Nanobody design against the N-acetyltransferase GCN5

The target was the N-acetyltransferase GCN5 from Enterobacteriaceae.

Target sequence: MAKRASDPTQFAVCLKETDTLIGHLFADNSNEPDNNTWSVGWHFNQRFEHQGYASESVAALFDYLFKVKGARRLYAWVEDYNYSSQKLCERLLMRREGCFKEFVSFENEEGKARYDDTYIYALLHKEWTK

Starting nanobody, numbered sequentially rather than by an antibody scheme: DVQLVESGGGLVQPGGSLRLSCAASGFPIEDYDVGWFRQAPGKEREFIGAIIGGSIFKYYEVSEKGRFTISRDNSKNTLYLQMNSLRPEDTAVYYCAADDDGIFSDDPDYWGQGTLVTVSS

All structures and changes in binding described here were predicted, not measured.

Round 1 made S55Q/K58W in the starting nanobody, the first template, and the predicted binding outlook was likely negative. In the binder's CDR2, S55 had hydrogen-bonded to target K16 and E56, while K58 had paired backbones with target C14 and formed a salt bridge with D19. The variant could not be placed reliably on the target. Tryptophan cannot keep that salt bridge, a plausible cost, although either mutation could have been responsible.

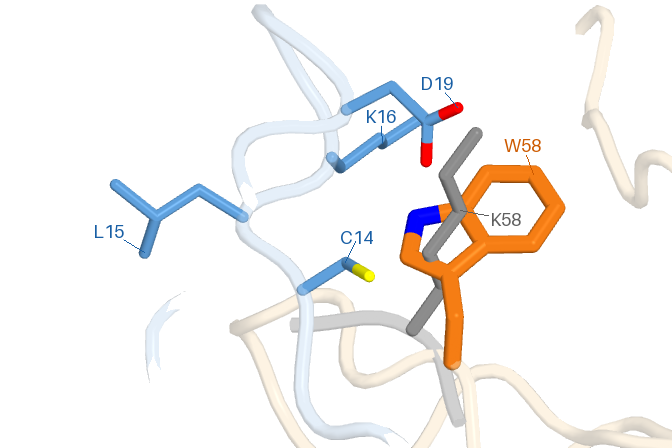
K58W is shown near target C14, L15, K16 and D19, with the old side chain gray, the new one orange and target residues blue. Each close-up shows one of several predicted models, with close polar atoms joined by dashes; the text follows the consensus of the predictions, so the two can differ.

In round 2, the F57D/F104S variant was predicted to bind less strongly than the template. Binder F57 had rested against target V13, L15, I22, Y53 and E56, and F104 in CDR3 against target Y64. No dependable complex emerged. Both mutations replaced an aromatic ring with a small polar group, presumably giving up hydrophobic packing.

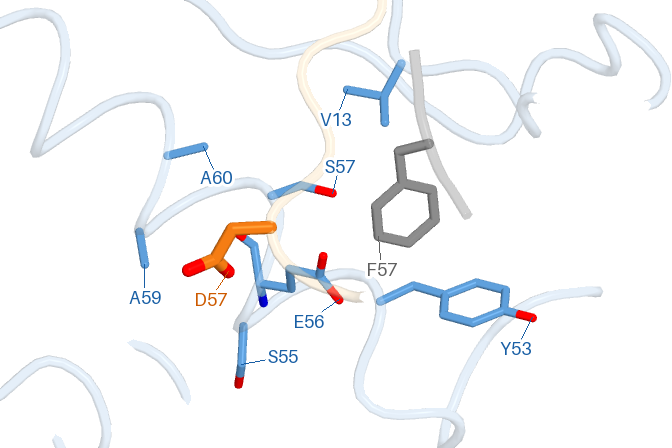
F57D is overlaid on the template's pose, near target V13, Y53, E56 and S57.

Round 3 tried S105K/D106Q, which was predicted to be a weaker binder than the template. These CDR3 residues had only grazed the target, S105 at K67 and V68, and D106 at K67. The variant's position was uncertain, but adding a positive charge and removing a negative one beside a target lysine may have been unfavorable.

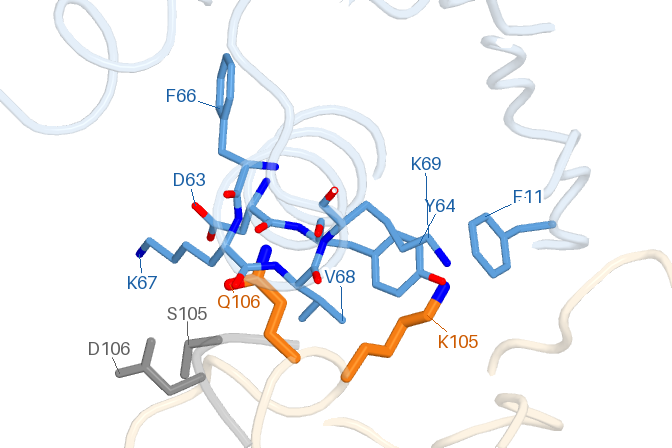
S105K/D106Q is overlaid on the template's pose, near target Y64, K67 and V68.

In round 4, modeling suggested that upon F57Y the binder lost affinity. The only addition was a hydroxyl on the ring that had lain against target V13, L15 and I22. This nonpolar patch may have lacked room or a hydrogen-bond partner for it, though there was no trustworthy structure in which to check.

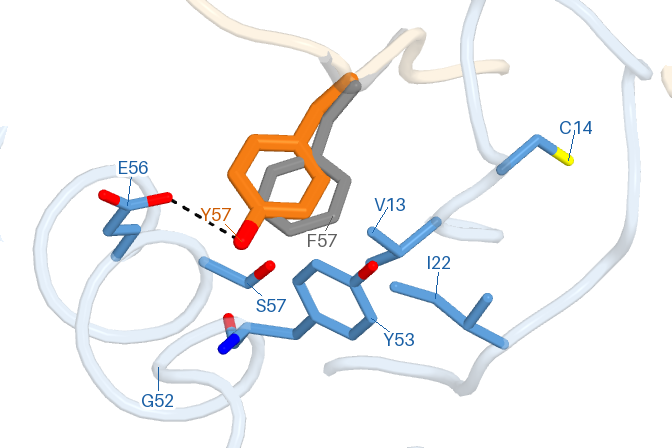
F57Y is shown with target V13, I22, Y53 and E56.

Following F57M/Y59W in round 5, predicted binding was reduced. Binder Y59 had lain against target V13, L25, S57 and A60, sharing V13 with binder F57 where a target strand meets a helix. The new contacts could not be established. Both replacements were hydrophobic, which suggested that shape mattered too, but their effects were not separated.

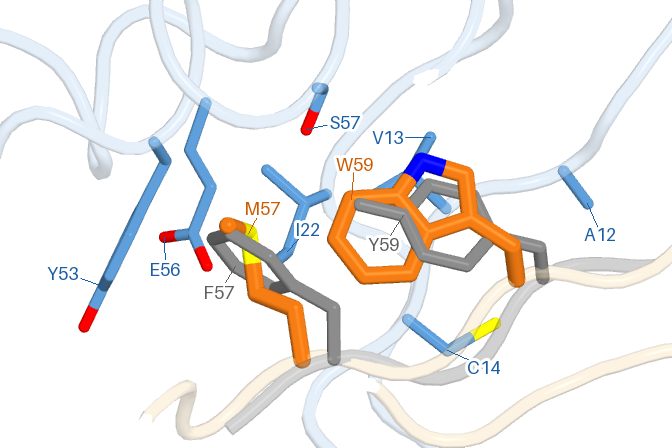
F57M/Y59W is shown with target V13, I22, Y53, E56 and S57.

Round 6 introduced G53A/F57L, and the computed binding call was an improvement over the template. Binder position 53 made no lasting target contact as glycine or alanine. L57 kept the contacts with target V13, L15, Y53 and E56 but no longer reached I22. Leucine may have fitted the patch more comfortably while keeping it nonpolar, or alanine may have steadied CDR2. Both mutations were carried forward.

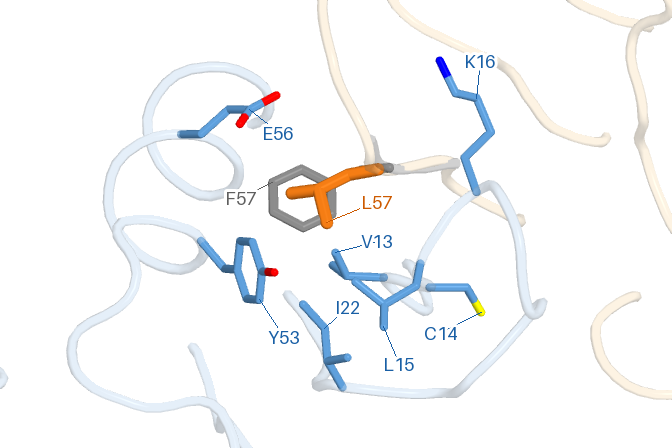
F57L is shown with target V13, L15, I22, Y53 and E56.

For V34T/I56P/D106T in round 7, the modeled binding outlook was likely positive. Binder P56 preserved the isoleucine's backbone hydrogen bond with target K16 and its packing against Y53. Position 34 in CDR1 had no persistent target contact before or after, and T106 brushed target V68, where the aspartate had brushed K67 too. These contacts did not explain the gain, although proline may have held CDR2 in its bound shape. The triple mutant became the template.

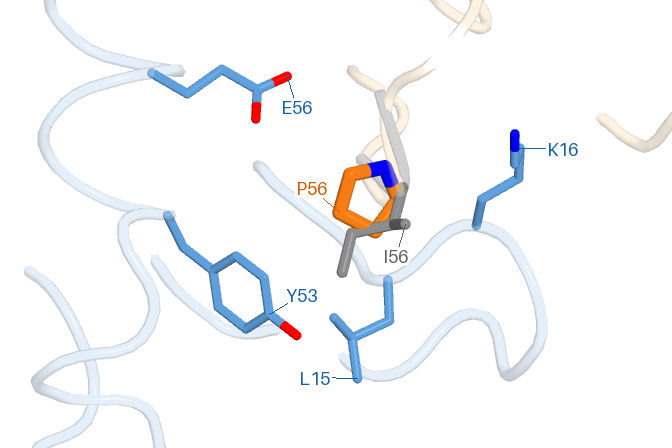
I56P is shown with target L15, K16, Y53 and E56.

The S55D variant of round 8 was predicted to bind much less strongly. Binder S55 had hydrogen-bonded to target E56. Aspartate kept the backbone hydrogen bond to target K16 but lost the bond to E56 and set a negative charge beside that glutamate. Trading a hydrogen bond for repulsion was the likely cause, and an added contact between binder L57 and target L15 did not compensate.

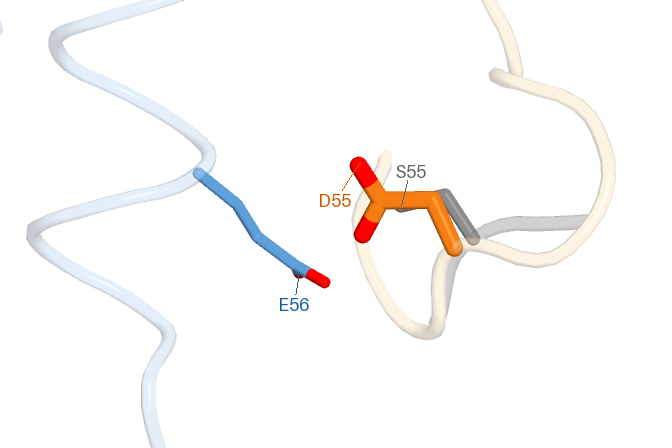
S55D is shown beside target E56.

Round 9 tested G102I, which was predicted to be a stronger binder than the template. The CDR3 glycine had made no consistent contact, whereas isoleucine lay against D63, Y64 and K67 on a target helix. Neighboring binder D101 also gained a salt bridge with target K67. The branched side chain probably helped by covering the tyrosine ring and the aliphatic part of the lysine. G102I was kept.

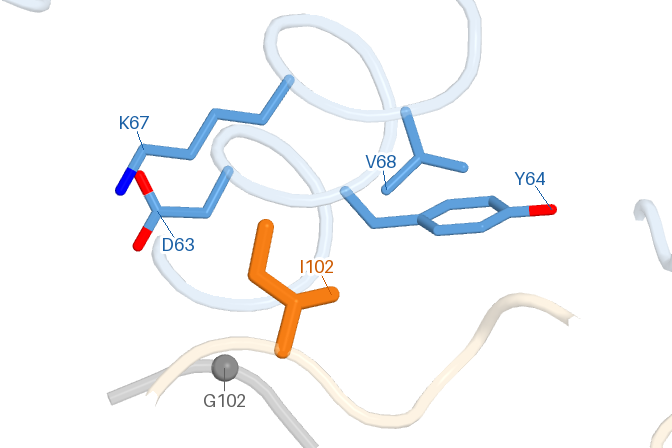
G102I is shown with target D63, Y64, K67 and V68.

After I52S/P108Y in round 10, modeled binding was enhanced. Binder I52 had only skimmed target K16, while S52 made a backbone hydrogen bond to it. Position 108 in CDR3 had no steady partner in either form. Elsewhere, binder F104 gained packing against target L25 and L61, while binder Y59 lost target L25, V62 lost target F11, and D101 lost its salt bridge. The new hydrogen bond and the broader seating of F104 may have outweighed those losses, though neither mutation could be credited alone. Both entered the template.

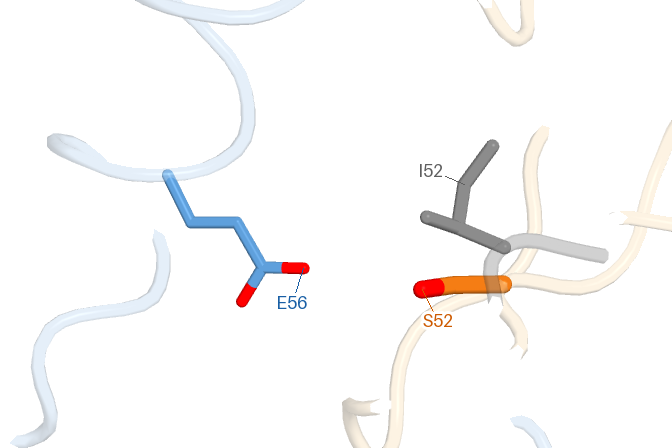
I52S is shown near target E56.

Round 11 combined S52D/Y59F/I102L, and the prediction was for weakened binding. Binder D52 kept the backbone hydrogen bond to target K16, and F59 added target L25 to its contacts with V13 and S57. L102 touched target D63 and K67, whereas isoleucine in the template had covered Y64, K67 and V68. Binder L57 also lost its contact with target E56. Poorer hydrophobic cover of the helix, or a new acid near E56, could have accounted for the decline.

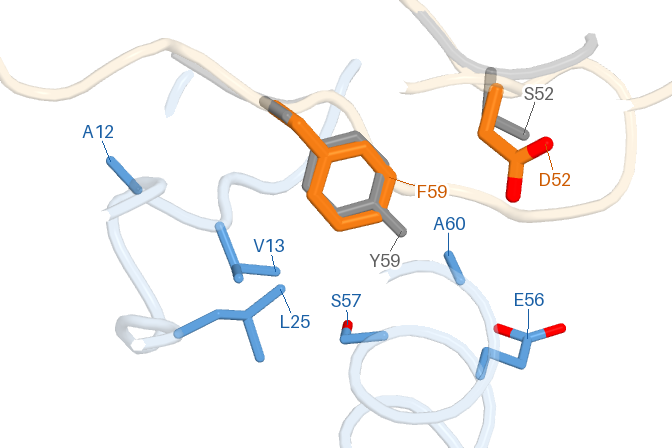
Y59F and S52D are shown with target V13, L25, E56 and S57.

With S55Y/L57V/Y59L in round 12, the predicted binding outlook was strongly negative. Binder Y55 leaned against target E56 without the serine's hydrogen bond to it. V57 retained target Y53 but lost V13 and E56, and L59 retained target V13 but lost S57. Shortening two side chains that had spanned strand and helix probably left this patch underfilled, compounding the missing hydrogen bond.

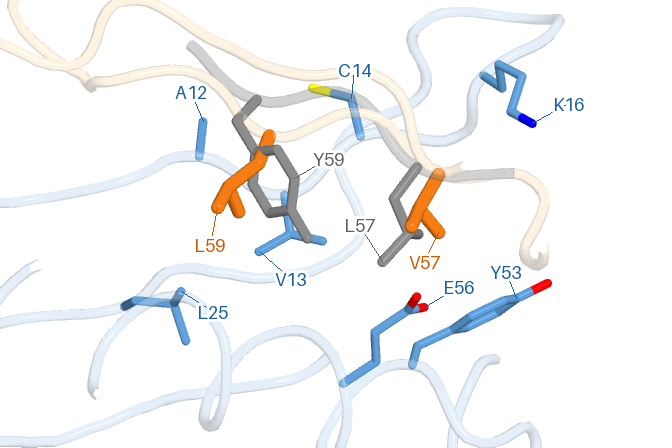
L57V and Y59L are shown with target V13, L25, Y53 and E56.

In round 13, the S55R/I103M variant was predicted to bind less tightly. Binder R55 kept the backbone hydrogen bond to target K16 and replaced the serine's hydrogen bond to E56 with packing and a salt bridge. Binder position 103 remained in marginal contact with target A60. The contacts offered no clear reason for the loss, though ordering and desolvating a long arginine may have cost more than the salt bridge returned.

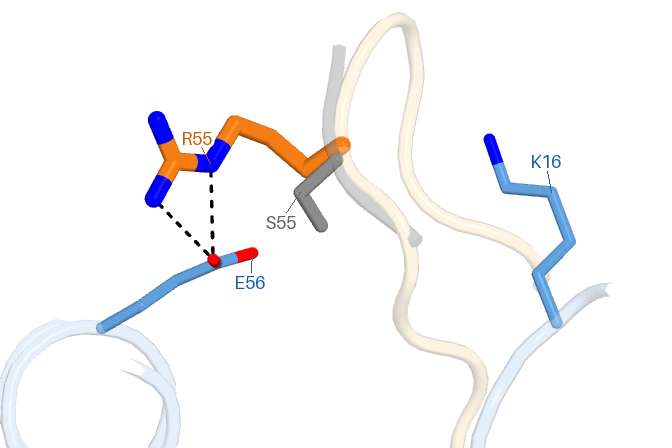
S55R is shown with target K16 and E56.

Round 14 made S55H/K58N, which was modeled as a far weaker binder than the template. Binder H55 still hydrogen-bonded to target K16 and E56. N58 kept the backbone pairing with target C14 and the contact with K16, but lost the salt bridge to D19 and the packing against C14, L15 and D19. This pointed to the lysine's charge and length as the larger loss, although the histidine's bulk could have contributed.

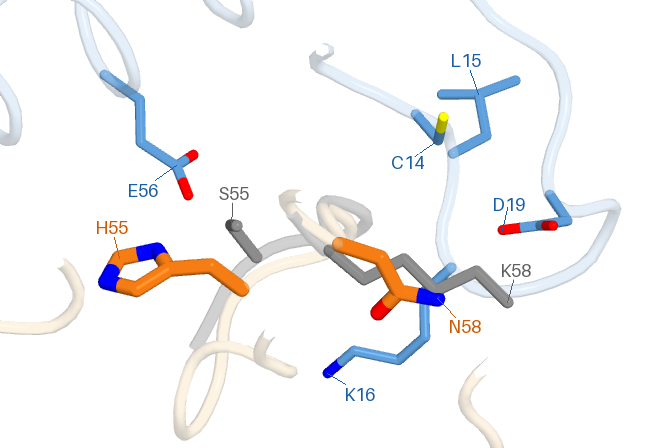
K58N and S55H are shown with target C14, L15, K16, D19 and E56.

In round 15, modeling suggested that upon L57N/S105G the binder lost a great deal of affinity. Binder L57 had sat against target V13, Y53 and E56, while S105 had lightly touched target Y64 and V68. No reliable binding arrangement was found. Asparagine is close to leucine in size but polar, so it probably suited that patch poorly, and glycine may also have loosened CDR3.

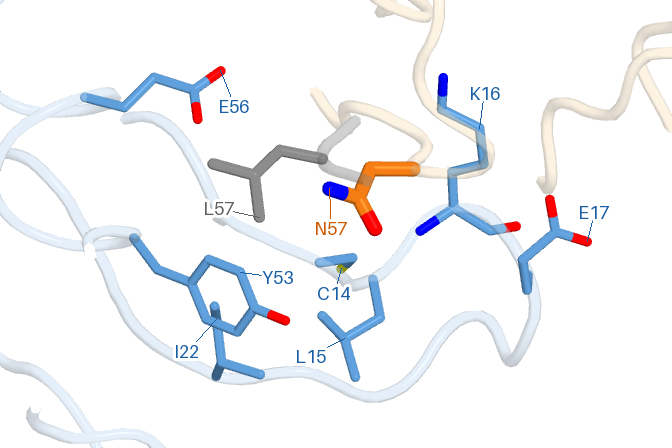
L57N is overlaid on the template's pose, near target L15, I22, Y53 and E56.

The best design was the template from round 10, carrying V34T/I52S/G53A/I56P/F57L/G102I/D106T/P108Y. It was predicted to bind far better than the starting nanobody, and its interface was modeled with confidence.

Final sequence: DVQLVESGGGLVQPGGSLRLSCAASGFPIEDYDTGWFRQAPGKEREFIGAISAGSPLKYYEVSEKGRFTISRDNSKNTLYLQMNSLRPEDTAVYYCAADDDIIFSTDYDYWGQGTLVTVSS

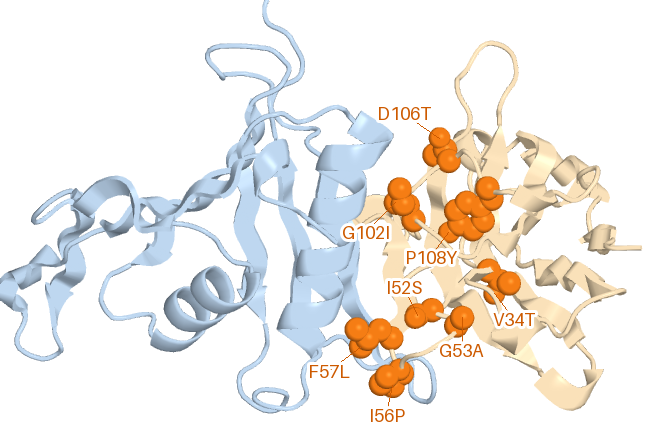
The final complex is shown with the target pale blue, the binder pale orange and the side chains that differ from the start as orange spheres.

Overall, the predictions favored a binder that paired its backbone with the target's Q10 to K16 stretch, through binder P56, K58, Y60 and V62. Along it, they favored a long, positive lysine at binder position 58, sharing target D19 with framework K65, and small, neutral serines at 52 and 55, both bonded to target K16 and the latter also to E56. The patch around target V13 was best served by leucine at binder position 57 and tyrosine at 59. In CDR3, a branched isoleucine at 102 covered target Y64, K67 and V68, and an aromatic F104 reached target F11, L25, A60, L61 and Y64. Of the retained mutations, only G102I was tested alone.

The predictions most directly disfavored an acid at binder position 55 and a tyrosine at 57. With less certainty, because the mutations came in combinations, they also argued against bulky residues at 55, polar or shorter ones at 57, replacing K58, Y59, I102 or F104, and adding positive charge near target K67.